Designing an antibody Fv against a thioesterase domain-containing protein

The target, a thioesterase domain-containing protein from Actinomycetota: MANAEQPSDPPAAKPDGAALARGWLESSPFVALLGIRLERMEPDRADLSMPFSDSLPTLGDIVHGGAISSLIDTAAATAAWSGAEVPERPRASTVGLTVDFLAPARRQGLAAHARVVRRGGTGLCFCQVSVAADDGTQVALALVTYQL

The starting heavy-chain and light-chain variable domains: VH: EVQLQESGPSLVKPSQTLSLTCSVTGDSVTDDAWSWIRKFPGNKLEYMGYISVDGFTYYHPSLKSRISITRDTSKNQYYLQLNSVTTEDTATYYCASQQKMVWGAGTTVTVSS VL: DIVLTQSPATLSVTPGDSVSLSCRASQSIYSTLHWYQQKSHESPRLLIKYADELESGIPSRFSGSGSGTDFTLSINSVETEDFGMYFCQQREPFSSTFGGGTKLEIK

Predicted structure:
Amino acid sequence: MANAEQPSDPPAAKPDGAALARGWLESSPFVALLGIRLERMEPDRADLSMPFSDSLPTLGDIVHGGAISSLIDTAAATAAWSGAEVPERPRASTVGLTVDFLAPARRQGLAAHARVVRRGGTGLCFCQVSVAADDGTQVALALVTYQL
Amino acid sequence: EVQLQESGPSLVKPSQTLSLTCSVTGDSVTDDAWSWIRKFPGNKLEYMGYISVDGFTYYHPSLKSRISITRDTSKNQYYLQLNSVTTEDTATYYCASQQKMVWGAGTTVTVSS
Amino acid sequence: DIVLTQSPATLSVTPGDSVSLSCRASQSIYSTLHWYQQKSHESPRLLIKYADELESGIPSRFSGSGSGTDFTLSINSVETEDFGMYFCQQREPFSSTFGGGTKLEIK
Repeated sequence: MANAEQPSDPPAAKPDGAALARGWLESSPFVALLGIRLERMEPDRADLSMPFSDSLPTLGDIVHGGAISSLIDTAAATAAWSGAEVPERPRASTVGLTVDFLAPARRQGLAAHARVVRRGGTGLCFCQVSVAADDGTQVALALVTYQL
Repeated sequence: EVQLQESGPSLVKPSQTLSLTCSVTGDSVTDDAWSWIRKFPGNKLEYMGYISVDGFTYYHPSLKSRISITRDTSKNQYYLQLNSVTTEDTATYYCASQQKMVWGAGTTVTVSS
Repeated sequence: DIVLTQSPATLSVTPGDSVSLSCRASQSIYSTLHWYQQKSHESPRLLIKYADELESGIPSRFSGSGSGTDFTLSINSVETEDFGMYFCQQREPFSSTFGGGTKLEIK
């Protein structure tokens, strides 16, 4: 149940959330499987891409909704960490993911733009993510609740 | 039919800011993503960046410290601003629709002292 | 960045000839390649999307083929209106690259 350790701030350098997120994106087998790349990160904001590959479609040429949802989840987590300090024992998970699929993405790479719209007092992050194809088509909008 | 028209100065001095306007007709500037592309002497094309449907901007890494792309929905226009230009920025500048893949006719900008 | 290499740099042909233009990518781009035509003093015109899909309104003498790294634009029986520059484009979500172009000229 309770692991309510107070944050401590020793004089030694500590990793920040942006560094943690870069490490996870570079080392995650699932991120590599999908070809997800970090394009830009600022506090509370992350832009990721998922270039098209023949492994992403569900049937024929349409990018799988699960791949799009995975891009969204990854982008939200990155944005949530980008503005955070890393605790000594980080525990984080996606708590909720709601995706509205607005248009199909046929043989296209995708860009996800995530931003933290609110941070709660217990480490909850409420993120908004939008996804567009490289032709500019708006493919999805999402809300993600991420627990740091 | 969507049409794009670039406008702005044809001559800019080094170190100044290049500002171009793209006027969009036949479509709303909010219904597409809009890019800027330039063609250097010698026919080399460079994709400079774009502004997405939801208003986020993406810039070529070599330009990201100098470039800004913005839009004005009330005028149905979007804009390029390129700071601190040099003679190497001499090019024909095109605006383009990402979704429809339609380009303007281009405007030639010379950077010269 | 993905590099697109077009060849030849110039093709000199007589109207009625059939020609093929090459675009080669430095890594696989699957089928995400597009072809444009640009005549003097005109805006570029999209001819082919996704390697082989002819754009609406483009004459059927134009066709595209290829996937992966090697792509071809073919013009069957060149007409006088076809002379000009041809270039290929690949797009990624945050960037795009273009080939150096092929000039199709009358000889």

The site combines a face of target strands, including E39, S49, A111 and H113, with loops around F52, R107 and D135. Numbering is sequential along each chain and follows no antibody convention. Binding has not been measured: all structures and outcomes here are computed predictions. Each design is compared with the parent, meaning the best design so far.

Is the light-chain T32D variant predicted to bind more tightly than the starting design? No; predicted binding is weaker. Threonine rests against target F52, whereas the aspartate variant cannot be placed on the target with confidence. A charge is probably unwelcome beside that aromatic ring, and T32 stays.

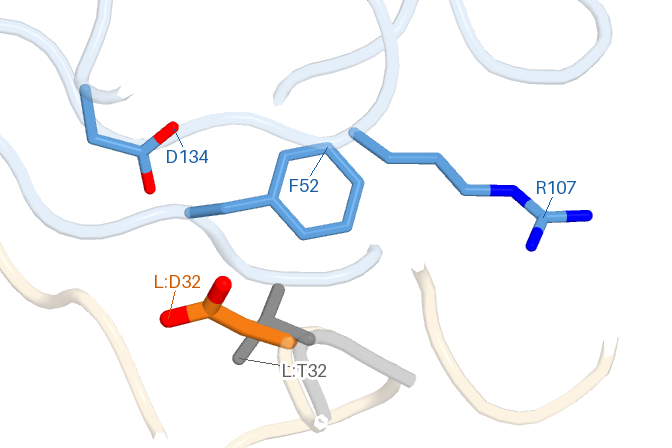
Light-chain T32D is shown with the old side chain in gray, the new one in orange, and target F52, R107 and D134 in blue. Only one of the repeated predictions is pictured each time, with dashes for its possible hydrogen bonds; the text goes by what most predictions agree on, which may be fewer bonds.

With light-chain E92Q, would you expect a stronger or weaker binder? Stronger, by prediction. Glutamate forms a salt bridge with target R37; glutamine gives that up to lie against target P51 and F52 and hydrogen-bond to the F52 backbone. An amide can donate a hydrogen bond where a carboxylate cannot, which may suit this loop. Among other shifts, heavy-chain V53 and D54 reach target Q138, while light-chain S31 loses its hydrogen bond to target R107. This design becomes the parent.

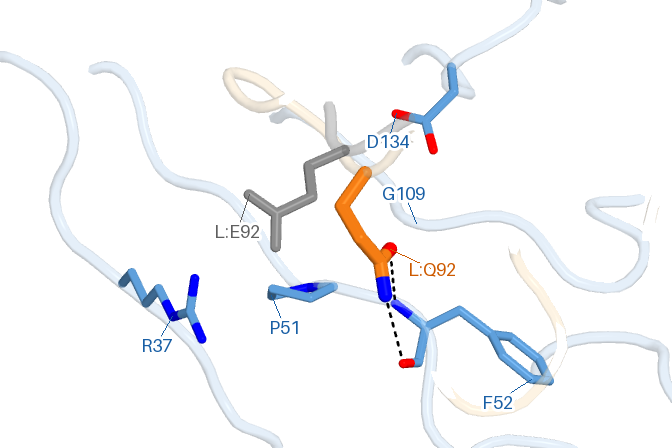
Light-chain E92Q is shown with target R37, P51 and F52.

Is heavy-chain D32Y harmful or helpful to predicted binding? Harmful, apparently. Aspartate only grazes target D135, and tyrosine finds no lasting partner. Heavy-chain F56 and light-chain Y50 gain contacts, but heavy-chain V53 and D54 let go of target Q138, and light-chain Q92 loses its packing against target F52. The ring seems to shift the fit without contributing anything itself, so the parent is unchanged.

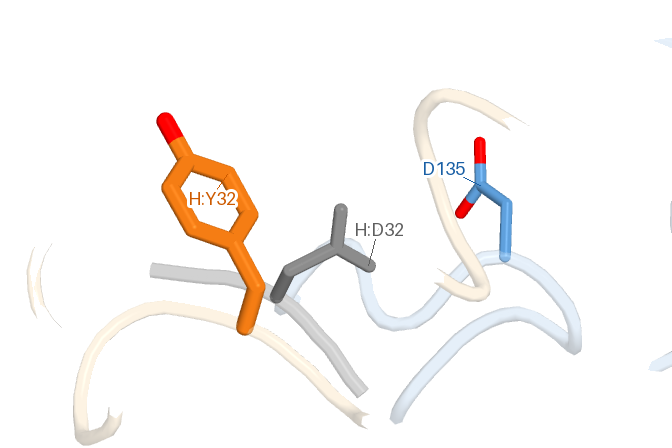
Heavy-chain D32Y is shown with target D135.

Is modelled binding impaired by light-chain Q92I? Yes, severely. The parent's glutamine meets target P51 and F52, but with isoleucine no reliable binding arrangement emerges. A branched hydrocarbon cannot make a side-chain hydrogen bond to the target backbone, and hydrophobicity alone appears to be no substitute. Q92 is kept.

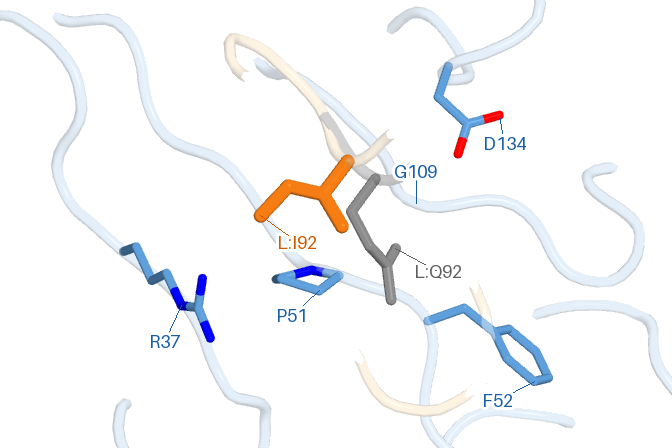
Light-chain Q92I is shown with target R37, P51 and F52.

Does heavy-chain S52D reduce the binder's predicted affinity? No, predicted affinity seems to increase. Serine has no consistent contact with the target, while aspartate hydrogen-bonds to target H113 on the strand face. The carboxylate reaches slightly farther and is a good acceptor for a histidine NH, which plausibly explains the gain. S52D joins light-chain E92Q in the parent.

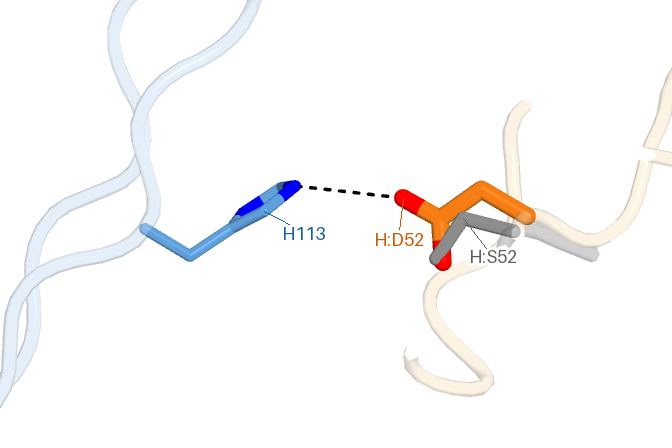
Heavy-chain S52D is shown with target H113.

Would this parent be expected to bind better or worse after heavy-chain D32Y? Better, in the prediction. Where aspartate merely brushes target D135 and G136, tyrosine settles against target G136 and T137; glycine leaves room for a flat ring to approach the backbone. A hydrogen bond to the target D135 backbone passes from heavy-chain Q99 to heavy-chain A33, and Q99 also loses its bond to target T137.

The only sequence difference from the earlier attempt is heavy-chain S52D, which may position the heavy chain so that the ring can reach this loop. A replacement's value can therefore depend on its background. D32Y is carried forward.

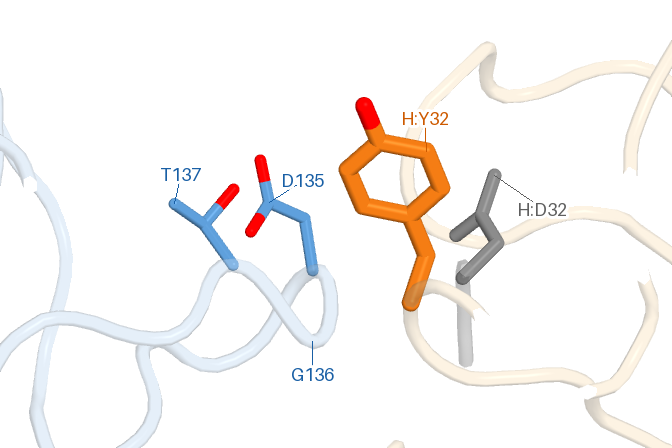
Heavy-chain D32Y is shown with target D135, G136 and T137.

Is the light-chain R91S variant predicted to hold the target more tightly than the parent does? No; predicted binding is far weaker. In the parent, arginine forms a salt bridge with target D134, and with serine the complex becomes uncertain. Serine has neither the charge nor the reach for that pairing, a likely cause of the loss. R91 remains.

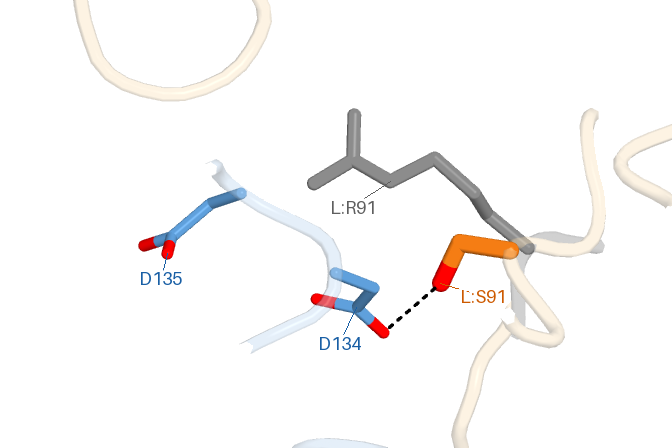
Light-chain R91S is shown with target D134 and D135.

If light-chain Y50H were made, would you expect a stronger or weaker binder? Neither; predicted binding is comparable to before. Histidine keeps tyrosine's packing and backbone hydrogen bond with target R107, but drops the contact with target Q108. The smaller ring apparently does most of the same work. With no clear gain, the parent keeps Y50.

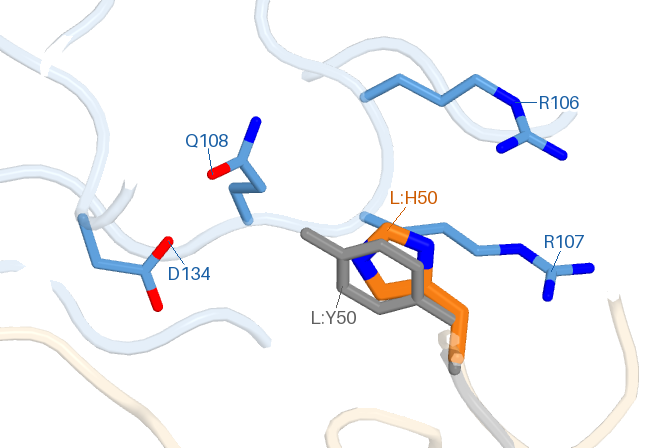
Light-chain Y50H is shown with target R106, R107 and Q108.

Does light-chain R91K harm or help computed binding? It appears to harm it greatly. Arginine's salt bridge with target D134 dwindles to a glancing contact with lysine, and neighboring light-chain Q92 loses its hold on target P51 and F52. Taken with the serine result, this suggests that the position needs arginine's length and broad guanidinium group as well as its charge. The replacement is dropped.

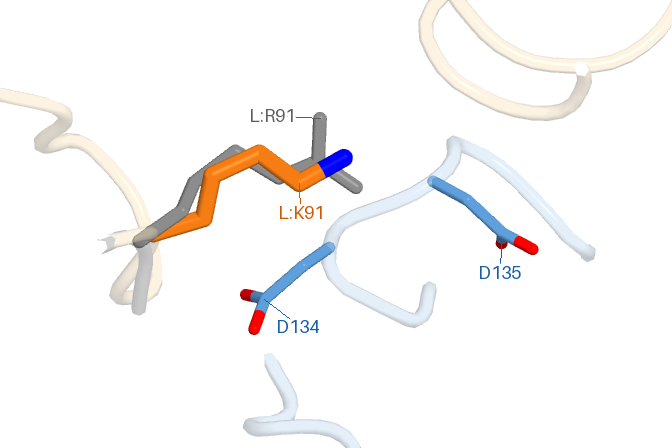
Light-chain R91K is shown with target D134 and D135.

Is predicted binding impaired by heavy-chain Q99M? Yes, by a wide margin. Both side chains lie against target D135, so the local contact does not explain the result. Nearby, heavy-chain Y32 loses target G136 and heavy-chain A33 loses its backbone bond to target D135, although heavy-chain D54 gains a bond to target Q138. Methionine may unsettle the fit around this acidic loop, and Q99 stays.

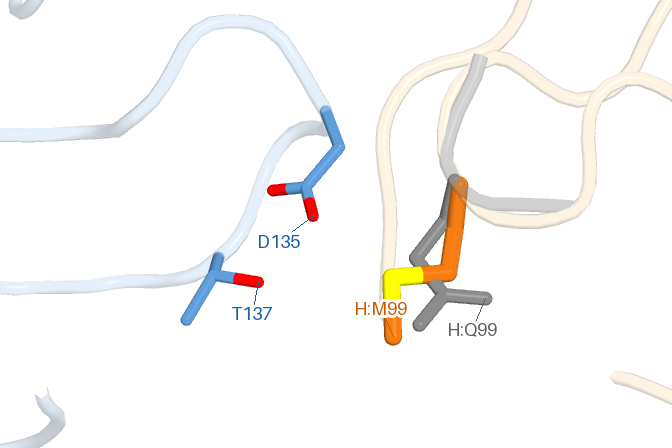
Heavy-chain Q99M is shown with target D135 and T137.

Does light-chain Q92S reduce modelled affinity for the target? Yes, it seems to decrease. Serine only skims target D134, giving up glutamine's packing against target P51 and F52 and its backbone hydrogen bond. A new contact between light-chain F94 and target H113 does not make up the difference. Set against glutamate, isoleucine and serine, glutamine seems to offer the best combination of reach and neutral polarity, and it is retained.

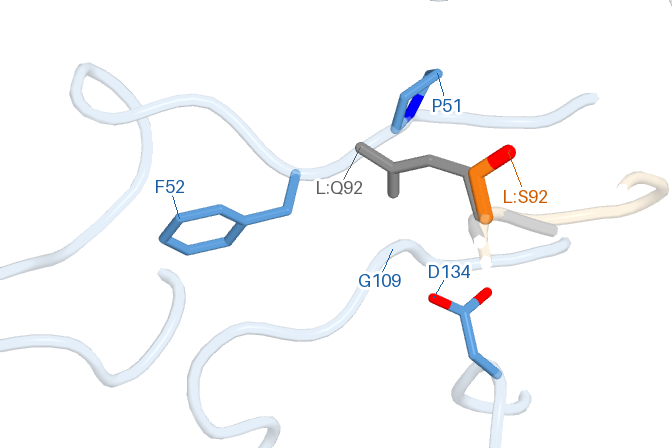
Light-chain Q92S is shown with target P51, F52 and D134.

Would the binder be expected to bind better or worse after light-chain T32I? Worse, apparently, in the prediction. Isoleucine touches target F52 as threonine does, yet three light-chain contacts vanish: D52 with target R107, Q92 with target F52, and P93 with target D134. Since aspartate also fares poorly, this position may prefer a small, uncharged polar side chain. The parent keeps T32.

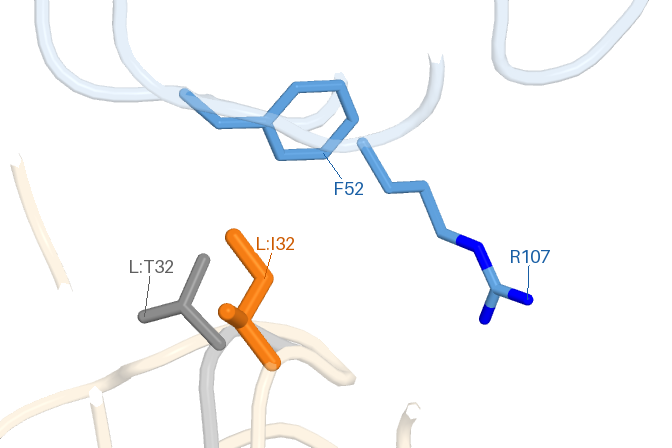
Light-chain T32I is shown with target F52 and R107.

Is the heavy-chain V53Y variant predicted to bind more tightly than the parent? Yes, predicted binding is tighter. Valine already sits against target G136 and Q138, and tyrosine keeps both while extending to target A132. The larger ring probably covers more of the surface left open by the small alanine and glycine. This design becomes the parent.

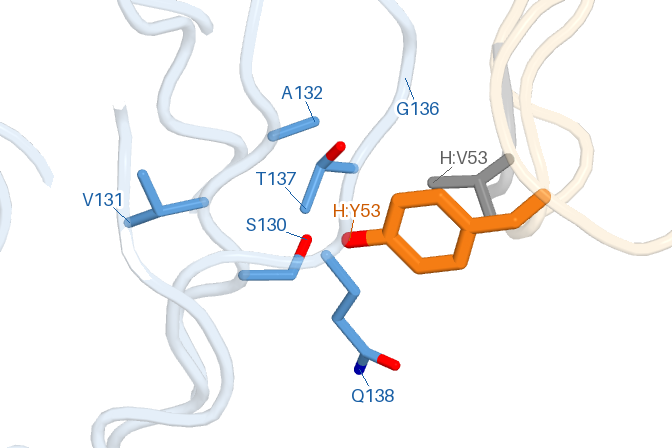
Heavy-chain V53Y is shown with target A132, G136 and Q138.

Would you expect light-chain F94Q to give a stronger or weaker binder? Much weaker, as computed. Phenylalanine lies across target E39, S49 and A111, while the glutamine variant has no dependable placement. A flexible polar side chain presumably cannot replace a rigid ring on this strand surface, so F94 stays.

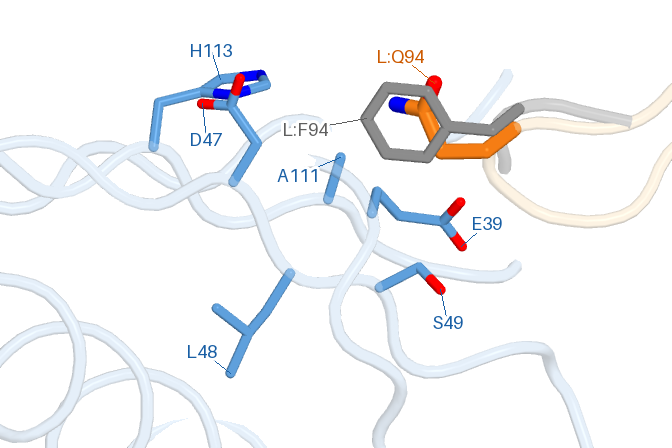
Light-chain F94Q is overlaid on the parent's pose with target E39, S49 and A111.

Is light-chain D52W harmful or helpful to predicted binding? Very harmful, apparently. Aspartate forms a salt bridge with target R107, and with tryptophan the binder's position is unresolved. Lost charge, added bulk or both could be responsible; this one replacement cannot separate them. The aspartate is kept.

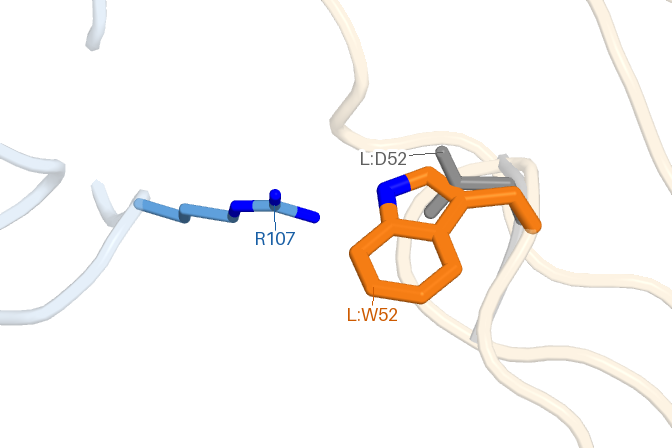
Light-chain D52W is overlaid on the parent's pose with target R107.

The best design overall combines heavy-chain D32Y/S52D/V53Y with light-chain E92Q. It is predicted to bind far better than the start, and its interface is modelled with confidence.

Its sequence: VH: EVQLQESGPSLVKPSQTLSLTCSVTGDSVTDYAWSWIRKFPGNKLEYMGYIDYDGFTYYHPSLKSRISITRDTSKNQYYLQLNSVTTEDTATYYCASQQKMVWGAGTTVTVSS VL: DIVLTQSPATLSVTPGDSVSLSCRASQSIYSTLHWYQQKSHESPRLLIKYADELESGIPSRFSGSGSGTDFTLSINSVETEDFGMYFCQQRQPFSSTFGGGTKLEIK

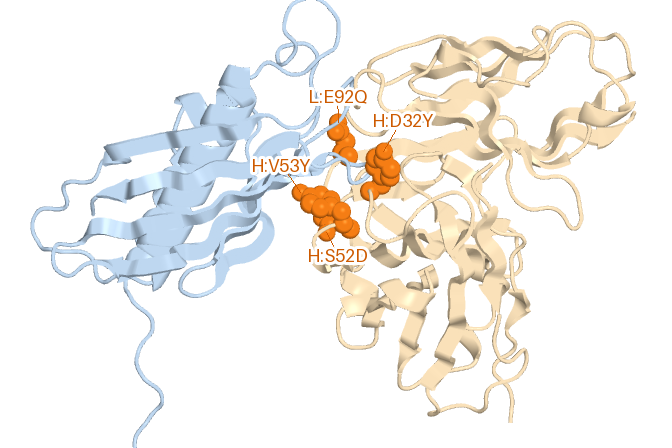
The final complex is shown with the target in pale blue, the binder in pale orange, and side chains that differ from the start as orange spheres.

On the heavy chain, the predictions favor tyrosines at 32 and 53 around target G136, with glutamine at 99 beside target D135. They also favor aspartate at heavy-chain 52: Y32 helps only once it is present, although its hydrogen bond to target H113 is not evident in the final complex.

On the light chain, they favor arginine at 91 against target D134, glutamine at 92 and threonine at 32 by target F52, and phenylalanine at 94 on the strands. Facing target R107, light-chain 52 does better as aspartate, while 50 accepts tyrosine or histidine. The predictions argue against adding charge or bulk at light-chain 32, removing the ring at light-chain 94, making either glutamine hydrophobic, or assuming that lysine can stand in for arginine.